# Side-chain requirements of a minibinder against a 4-fold beta flower domain-containing protein

An exposed hydrophobic loop poses a double problem: a binder must cover its nonpolar side chains while leaving its polar backbone with hydrogen-bond partners. The target here, a 4-fold beta flower domain-containing protein, presents such a loop, with charged residues nearby.

Target sequence: MVEYIFKTNGIYFGFIHDNSLFSRDGIYLGWIETRFVWDSNGHFRGEIKEFGGYKFILRNMFLFPPLPKIPSVRPPSPPIPPPVSNIPPIIIPVGFKDAFNGN

Starting minibinder, 94 residues: MYFLEYEDLNGEIQVMSIDEQLDRKKKQFEENPEDGEAFESKEDLVEMIKQNAKVLDEDGNEVEDENGKVSEILLAYVEKYEKDEEFRKLFFKQ

This is the structural model for those sequences.
Amino acid sequence: MVEYIFKTNGIYFGFIHDNSLFSRDGIYLGWIETRFVWDSNGHFRGEIKEFGGYKFILRNMFLFPPLPKIPSVRPPSPPIPPPVSNIPPIIIPVGFKDAFNGN
Amino acid sequence: MYFLEYEDLNGEIQVMSIDEQLDRKKKQFEENPEDGEAFESKEDLVEMIKQNAKVLDEDGNEVEDENGKVSEILLAYVEKYEKDEEFRKLFFKQ
Repeated sequence: MVEYIFKTNGIYFGFIHDNSLFSRDGIYLGWIETRFVWDSNGHFRGEIKEFGGYKFILRNMFLFPPLPKIPSVRPPSPPIPPPVSNIPPIIIPVGFKDAFNGN
Repeated sequence: MYFLEYEDLNGEIQVMSIDEQLDRKKKQFEENPEDGEAFESKEDLVEMIKQNAKVLDEDGNEVEDENGKVSEILLAYVEKYEKDEEFRKLFFKQ
């Protein structure tokens, strides 16, 4: 099952396949444990949040990040899913920001 | 002297002085520049703190937010730290 991830400006960012996060072009970005997202180097990035039926990866800038983890085993590249339309930008609580810069 | 009471990522309640919170955040931004420049203004930083924490006095009692007292306390701390150019560069969008 594929889960699509958006940026808060509404742009389609990437997708989750088997608890692994990929860019829209299929580049491995990291992995998910419960709601928490860790990058491919084992550094904490943020949490999956859902607003209006759409999912985002956001970081709470008040809290301190946990210590880095040993990186998960890199998965095989999945088939790139069909592209999805962008959505309208959302308003998020003060102090959160998109966990992945990029663009 | 005032403290912040907040829930950490594990759902555990933490208590930390406002000075320690700001000092630790500064160090986080120094060590991880990608994390920094997160706030539009001192008011944005104050509001973020208010949304995440209760302010406690030295006796551990919550300060009631009557007539903006919590905002006034937090702003005084942020203005103290804002005097340092490096703090401004690390915390605020340029």

The loop includes target Met61, Phe62, Leu63 and Phe64, and target Val94 and Gly95 form a neighboring patch. Residues below belong to the binder unless assigned to the target. All structures and changes in binding are computed, and none is confirmed by measurement.

## Round 1: Y6V and D44Y

Tyr6, in the first strand, rests against target Phe62 and Leu63, while Asp44, in the second helix, grazes target Val94. When Y6V and D44Y are modeled, the complex is greatly destabilized.

Tyr44 covers target Val94 and Gly95 and hydrogen-bonds to the latter's backbone. However, Val6 misses target Leu63, and Gln21 loses its hydrogen bond to target Phe62. Shortening residue 6 may cost more than Tyr44 returns.

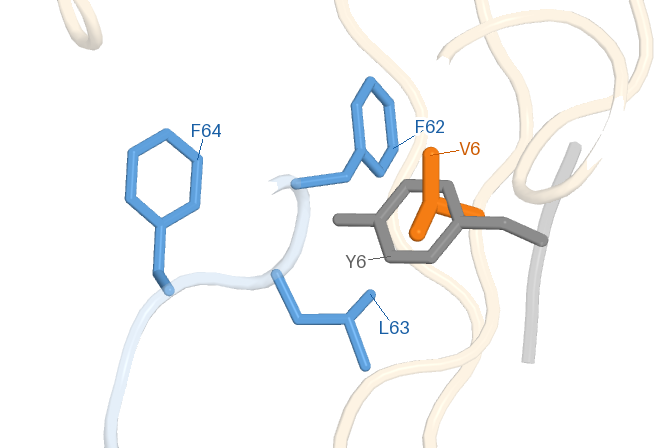
Y6V beside target Phe62, Leu63 and Phe64, with the old side chain gray, the new one orange and target residues blue. The close-ups each come from a single predicted structure, whose polar contacts are dashed; the text counts only contacts that most of the models share.

## Round 2: M48W

Met48, in the second helix, lies against target Met61, Phe62 and Gly95. The M48W variant is predicted to bind far less strongly than the running best, still the starting design.

Trp48 keeps these partners and adds target Val94, but Ile49 leaves target Phe62. The rigid indole probably disturbs packing that flexible methionine accommodates.

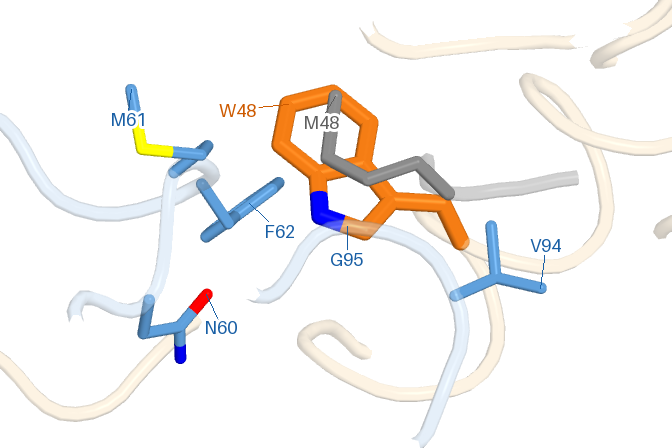
M48W among target Met61, Phe62, Val94 and Gly95.

## Round 3: R24Y and E34M

Arg24, in the first helix, leans on target Phe64, and loop residue Glu34 forms a salt bridge with target Arg45. After R24Y and E34M, the binder is expected to hold on far more loosely.

The variant cannot be placed reliably, so contacts offer no explanation. Either the added ring or the lost charges could be responsible.

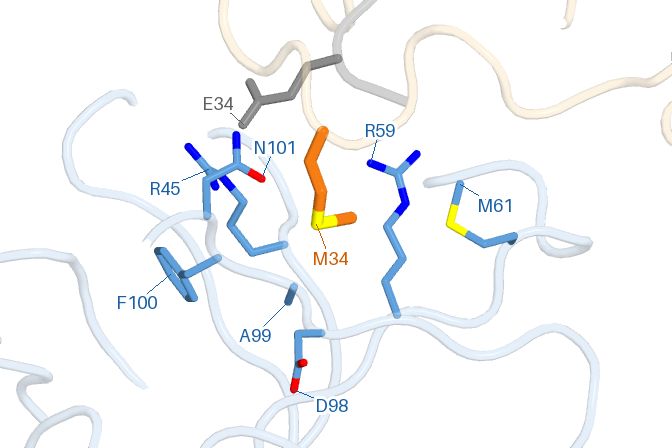
E34M with nearby target residues, including Arg45, Arg59 and Met61.

## Round 4: A38V

Loop residue Ala38 touches target Met61. Adding A38V should, by prediction, make binding tighter, and the variant becomes the running best.

Val38 has the same partner. Its two extra carbons presumably bury more of the methionine's nonpolar surface.

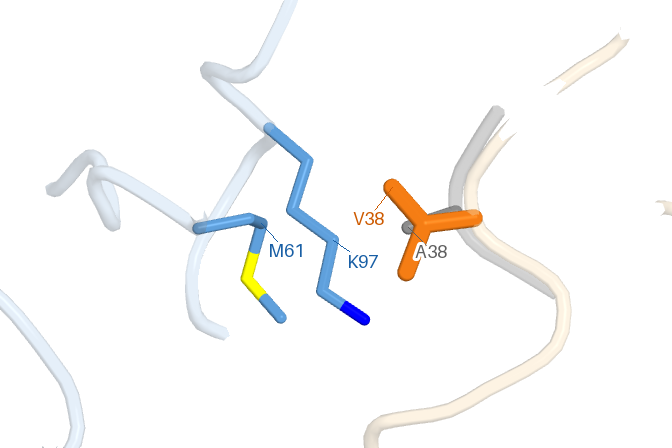
A38V near target Met61 and Lys97.

## Round 5: D35E

In the same loop, Asp35 pairs with target Arg59 and touches target Met61. When D35E is modeled, the complex is essentially unaffected, and Asp35 stays.

Glu35 preserves the salt bridge but gives up the methionine contact, suggesting that charge matters more here than length.

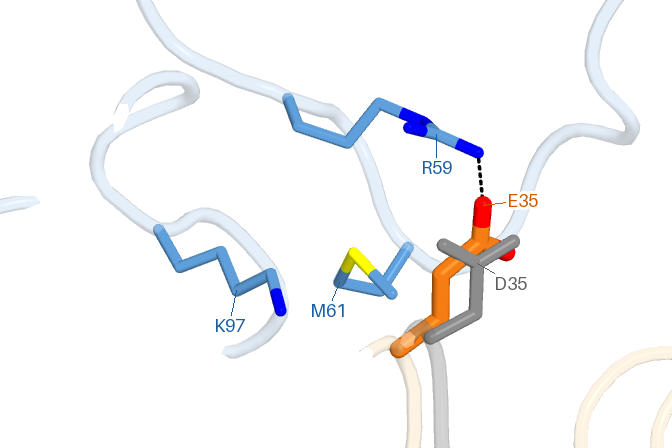
D35E with target Arg59, Met61 and Lys97.

## Round 6: N52I

Asn52, in the second helix, hydrogen-bonds to target Asn60 and contacts target Phe62. In the model, the N52I variant seems to bind far less strongly than the running best.

Ile52 meets target Phe62 and Leu63, but its side chain cannot hydrogen-bond. Tyr6 loses target Phe62, and Leu9 loses target Arg35 and Phe36, although other contacts appear around target Gly95 and Lys97. The asparagine may therefore help align the whole interface.

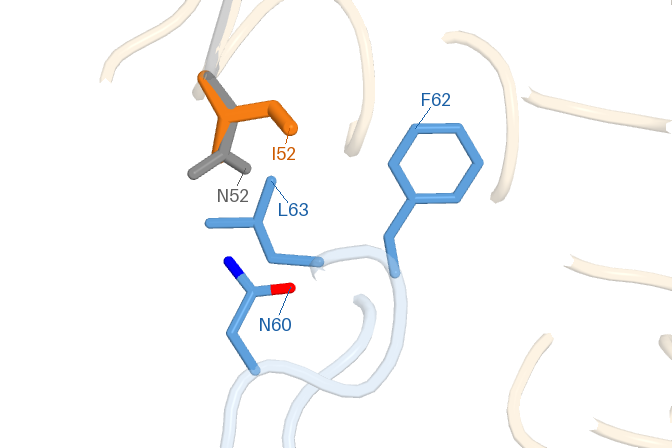
N52I with target Asn60, Phe62 and Leu63, the old binder superimposed on the new pose.

## Round 7: Y6L and D44Q

Tyr6 spans target Phe62 and Leu63, and Asp44 now sits against target Val94. After Y6L and D44Q, the binder's predicted hold is much looser than that of the running best.

Gln44 keeps its partner, but Leu6 retains only target Leu63. Leu4 also loses target Phe62, and Met48 loses target Met61. Neither aliphatic replacement at position 6 covers both of tyrosine's partners, which suggests a need for the ring, though both come with changes at position 44.

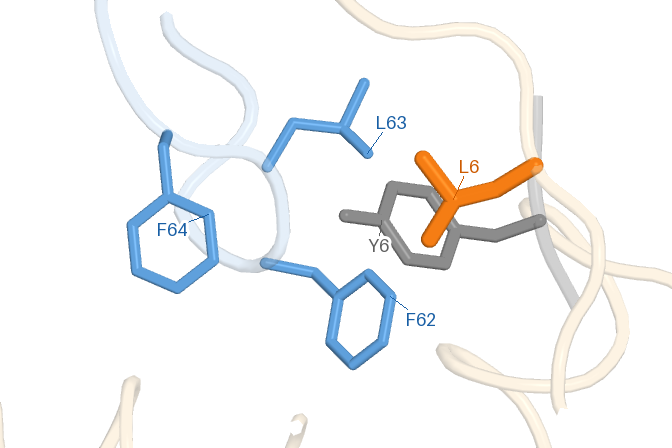
Y6L beside target Phe62, Leu63 and Phe64.

## Round 8: L4I and M48F

Leu4, in the first strand, contacts target Phe62, and Met48 meets target Met61, Phe62 and Gly95. Adding L4I and M48F is expected to make binding much weaker.

Both positions keep their partners, but Leu9 loses its backbone hydrogen bond to target Arg35, and Glu47 leaves target Val94. Altered side-chain shape at either site may shift how the binder sits.

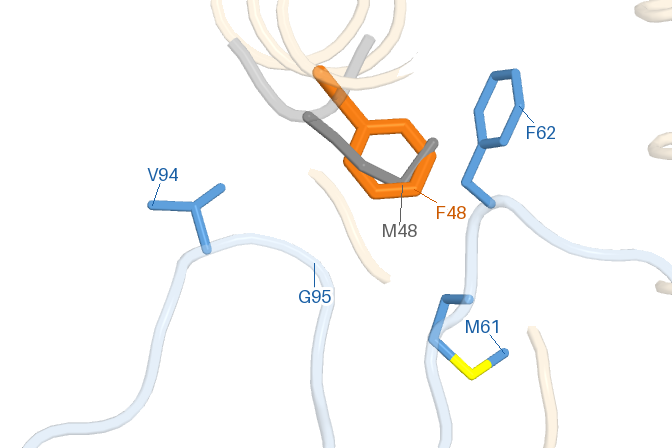
M48F among target Met61, Phe62, Val94 and Gly95.

## Round 9: F92Y

Phe92, in a loop near the C-terminus, has no lasting contact with the target. When F92Y is modeled, the complex is about as stable as before, and the replacement is not kept.

Tyr92 is likewise unengaged, so its hydroxyl probably has little to contribute.

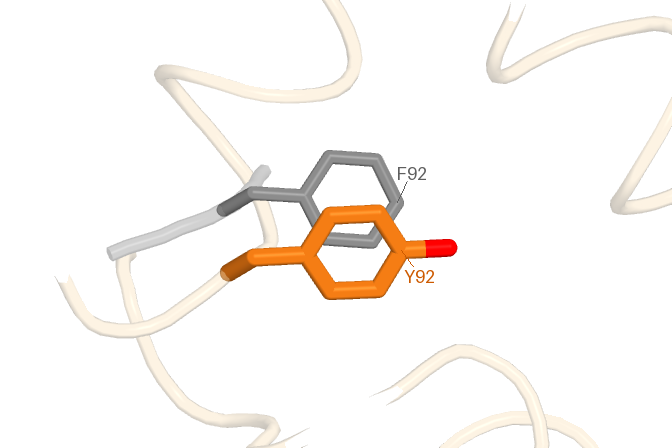
F92Y, with no target residue close enough to draw.

## Round 10: R24E

Arg24 lies along target Phe64. The R24E variant is predicted to bind about as strongly as the running best, which retains arginine.

Glu24 maintains the contact despite the reversed charge. The target's ring probably rests on the methylene groups common to both side chains.

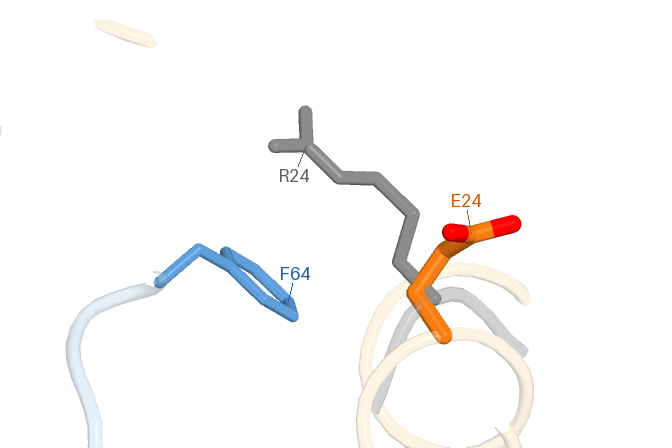
R24E beside target Phe64.

## Round 11: D8Y and E34K

Asp8, in the first strand, only brushes target Leu63, and Glu34 now has marginal contact with target Lys97. After D8Y and E34K, the computed hold on the target is far looser.

No dependable arrangement of the complex emerges. Tyrosine might crowd the interface, or lysine might repel the target's nearby basic residues, but these possibilities cannot be separated.

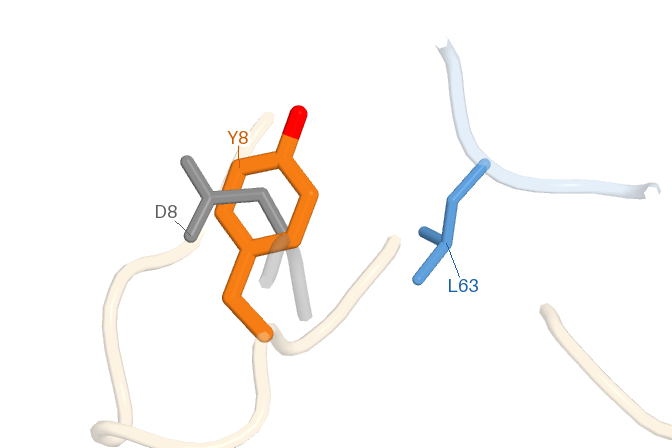
D8Y near target Leu63, the variant superimposed on the earlier design's pose.

## Round 12: K25L and D44Y

Lys25, in the first helix, hydrogen-bonds to the backbone of target Met61, Phe62 and Leu63 and touches target Phe64. Asp44 contacts target Val94. Adding K25L and D44Y is predicted to weaken binding.

Leu25 merely grazes target Met61, while Tyr44 again engages target Val94 and Gly95. The likely cost is the missing ammonium group, which suits exposed backbone carbonyls, although Tyr44 is never tested alone.

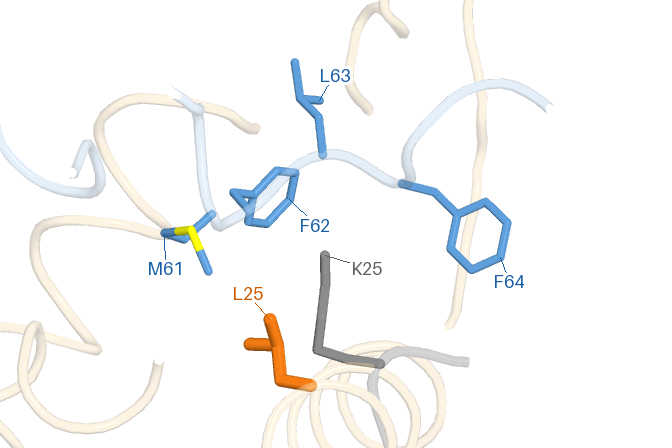
K25L facing target Met61, Phe62, Leu63 and Phe64.

## Round 13: R24F

Arg24, the neighbor of target Phe64, is now exchanged for phenylalanine. When R24F is modeled, the complex is severely destabilized.

The binder's placement is too uncertain to assign contacts. Since glutamate is tolerated, ring bulk or rigidity is a likelier cause than lost positive charge, and the same may apply to R24Y.

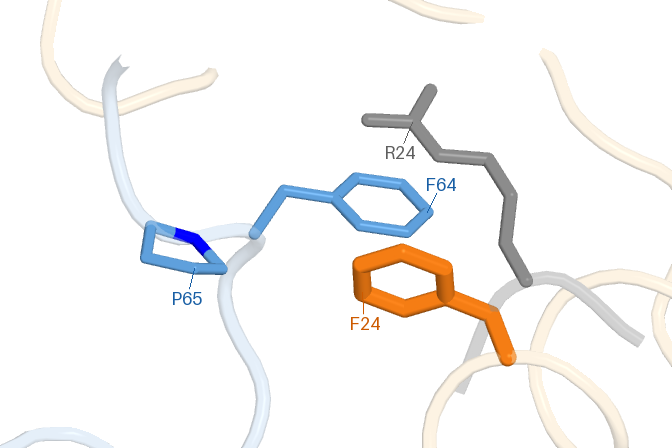
R24F with target Phe64 and Pro65.

## Round 14: M48F and L74I

Met48 adjoins target Met61, Phe62 and Gly95, whereas Leu74, in the third helix, has no persistent target partner. The variant with M48F and L74I is computed to bind far less strongly than the running best.

Ile74 remains outside the interface. Phe48 adds target Val94, but Glu47 loses that contact and Ile49 loses target Phe62. Together with M48W, this suggests that a ring at position 48 displaces its neighbors.

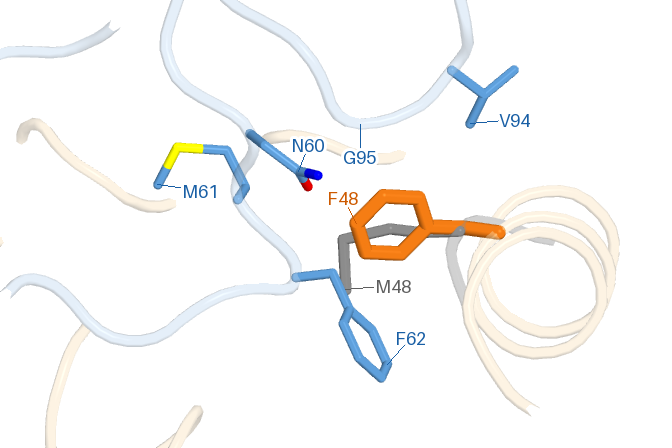
M48F with target Asn60, Met61, Phe62, Val94 and Gly95.

## Round 15: Q21W and K26I

In the first helix, Gln21 touches target Phe62 and Phe64, and Lys26 has no regular target contact. After Q21W and K26I, the binder is predicted to hold on more tightly, and both replacements join the running best.

Trp21 contacts both rings and hydrogen-bonds to the backbone of target Phe62, while Ala53 regains contact with that residue. Ile26 stays off the interface. An indole, offering both aromatic surface and a hydrogen-bond donor, plausibly suits this site, but the gain belongs to the pair.

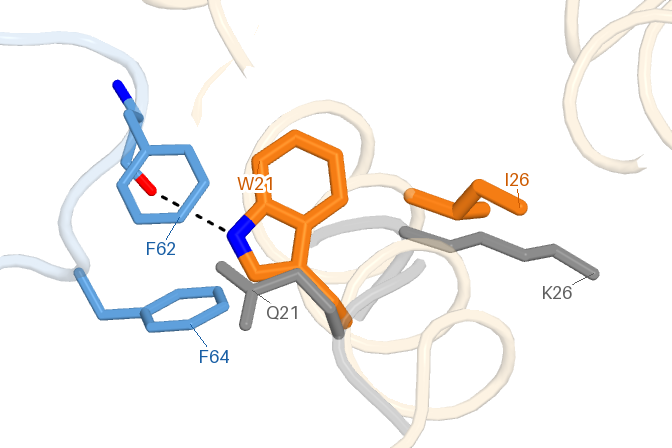
Q21W and K26I with target Phe62 and Phe64.

## Round 16: Y81Q

Tyr81, in the third helix, makes no sustained target contact. Adding Y81Q should leave predicted binding about the same, and tyrosine stays.

Gln81 finds no steady target partner either, which probably explains the indifference.

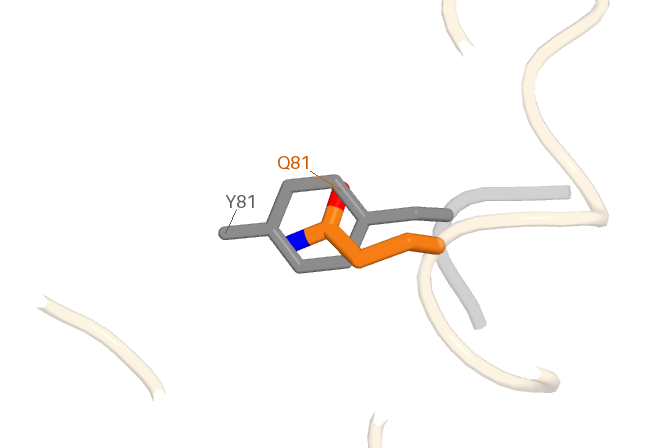
Y81Q, with no target residue within drawing distance.

## The resulting design and what the target favors

The best design carries Q21W, K26I and A38V. Its interface is modeled with confidence, and it is predicted to bind far better than the start.

Final sequence: MYFLEYEDLNGEIQVMSIDEWLDRKIKQFEENPEDGEVFESKEDLVEMIKQNAKVLDEDGNEVEDENGKVSEILLAYVEKYEKDEEFRKLFFKQ

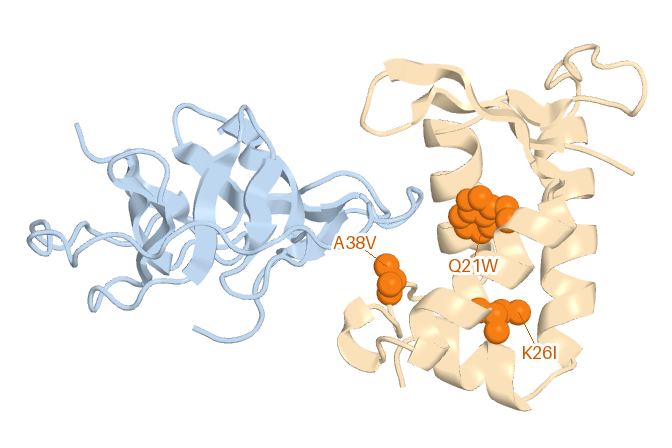
The final complex, with the target pale blue, the binder pale orange and side chains that differ from the start as orange spheres.

The predictions favor a binder that surrounds the target's loop with closely fitted side chains. Leu4, Tyr6, Met48, Ile49 and Ala53 gather around target Phe62, Met16 and Arg24 cover target Phe64, and Trp21 bridges the two rings. Leu9 occupies an adjacent nonpolar patch, and valine is preferred to alanine at position 38, against target Met61. Polar groups complete the fit: Lys25 for the loop's backbone, Asn52 for target Asn60, and either acid at position 35 for target Arg59.

The predictions argue against aromatic rings at positions 24 and 48, where flexible chains fare better, and against removing the amide at position 52. Paired replacements caution, less firmly, against shrinking Tyr6, making Lys25 nonpolar or replacing the acids at positions 8 and 34. The single replacements away from the interface change little, and extra bulk within it appears useful only where the surrounding packing and hydrogen bonds survive.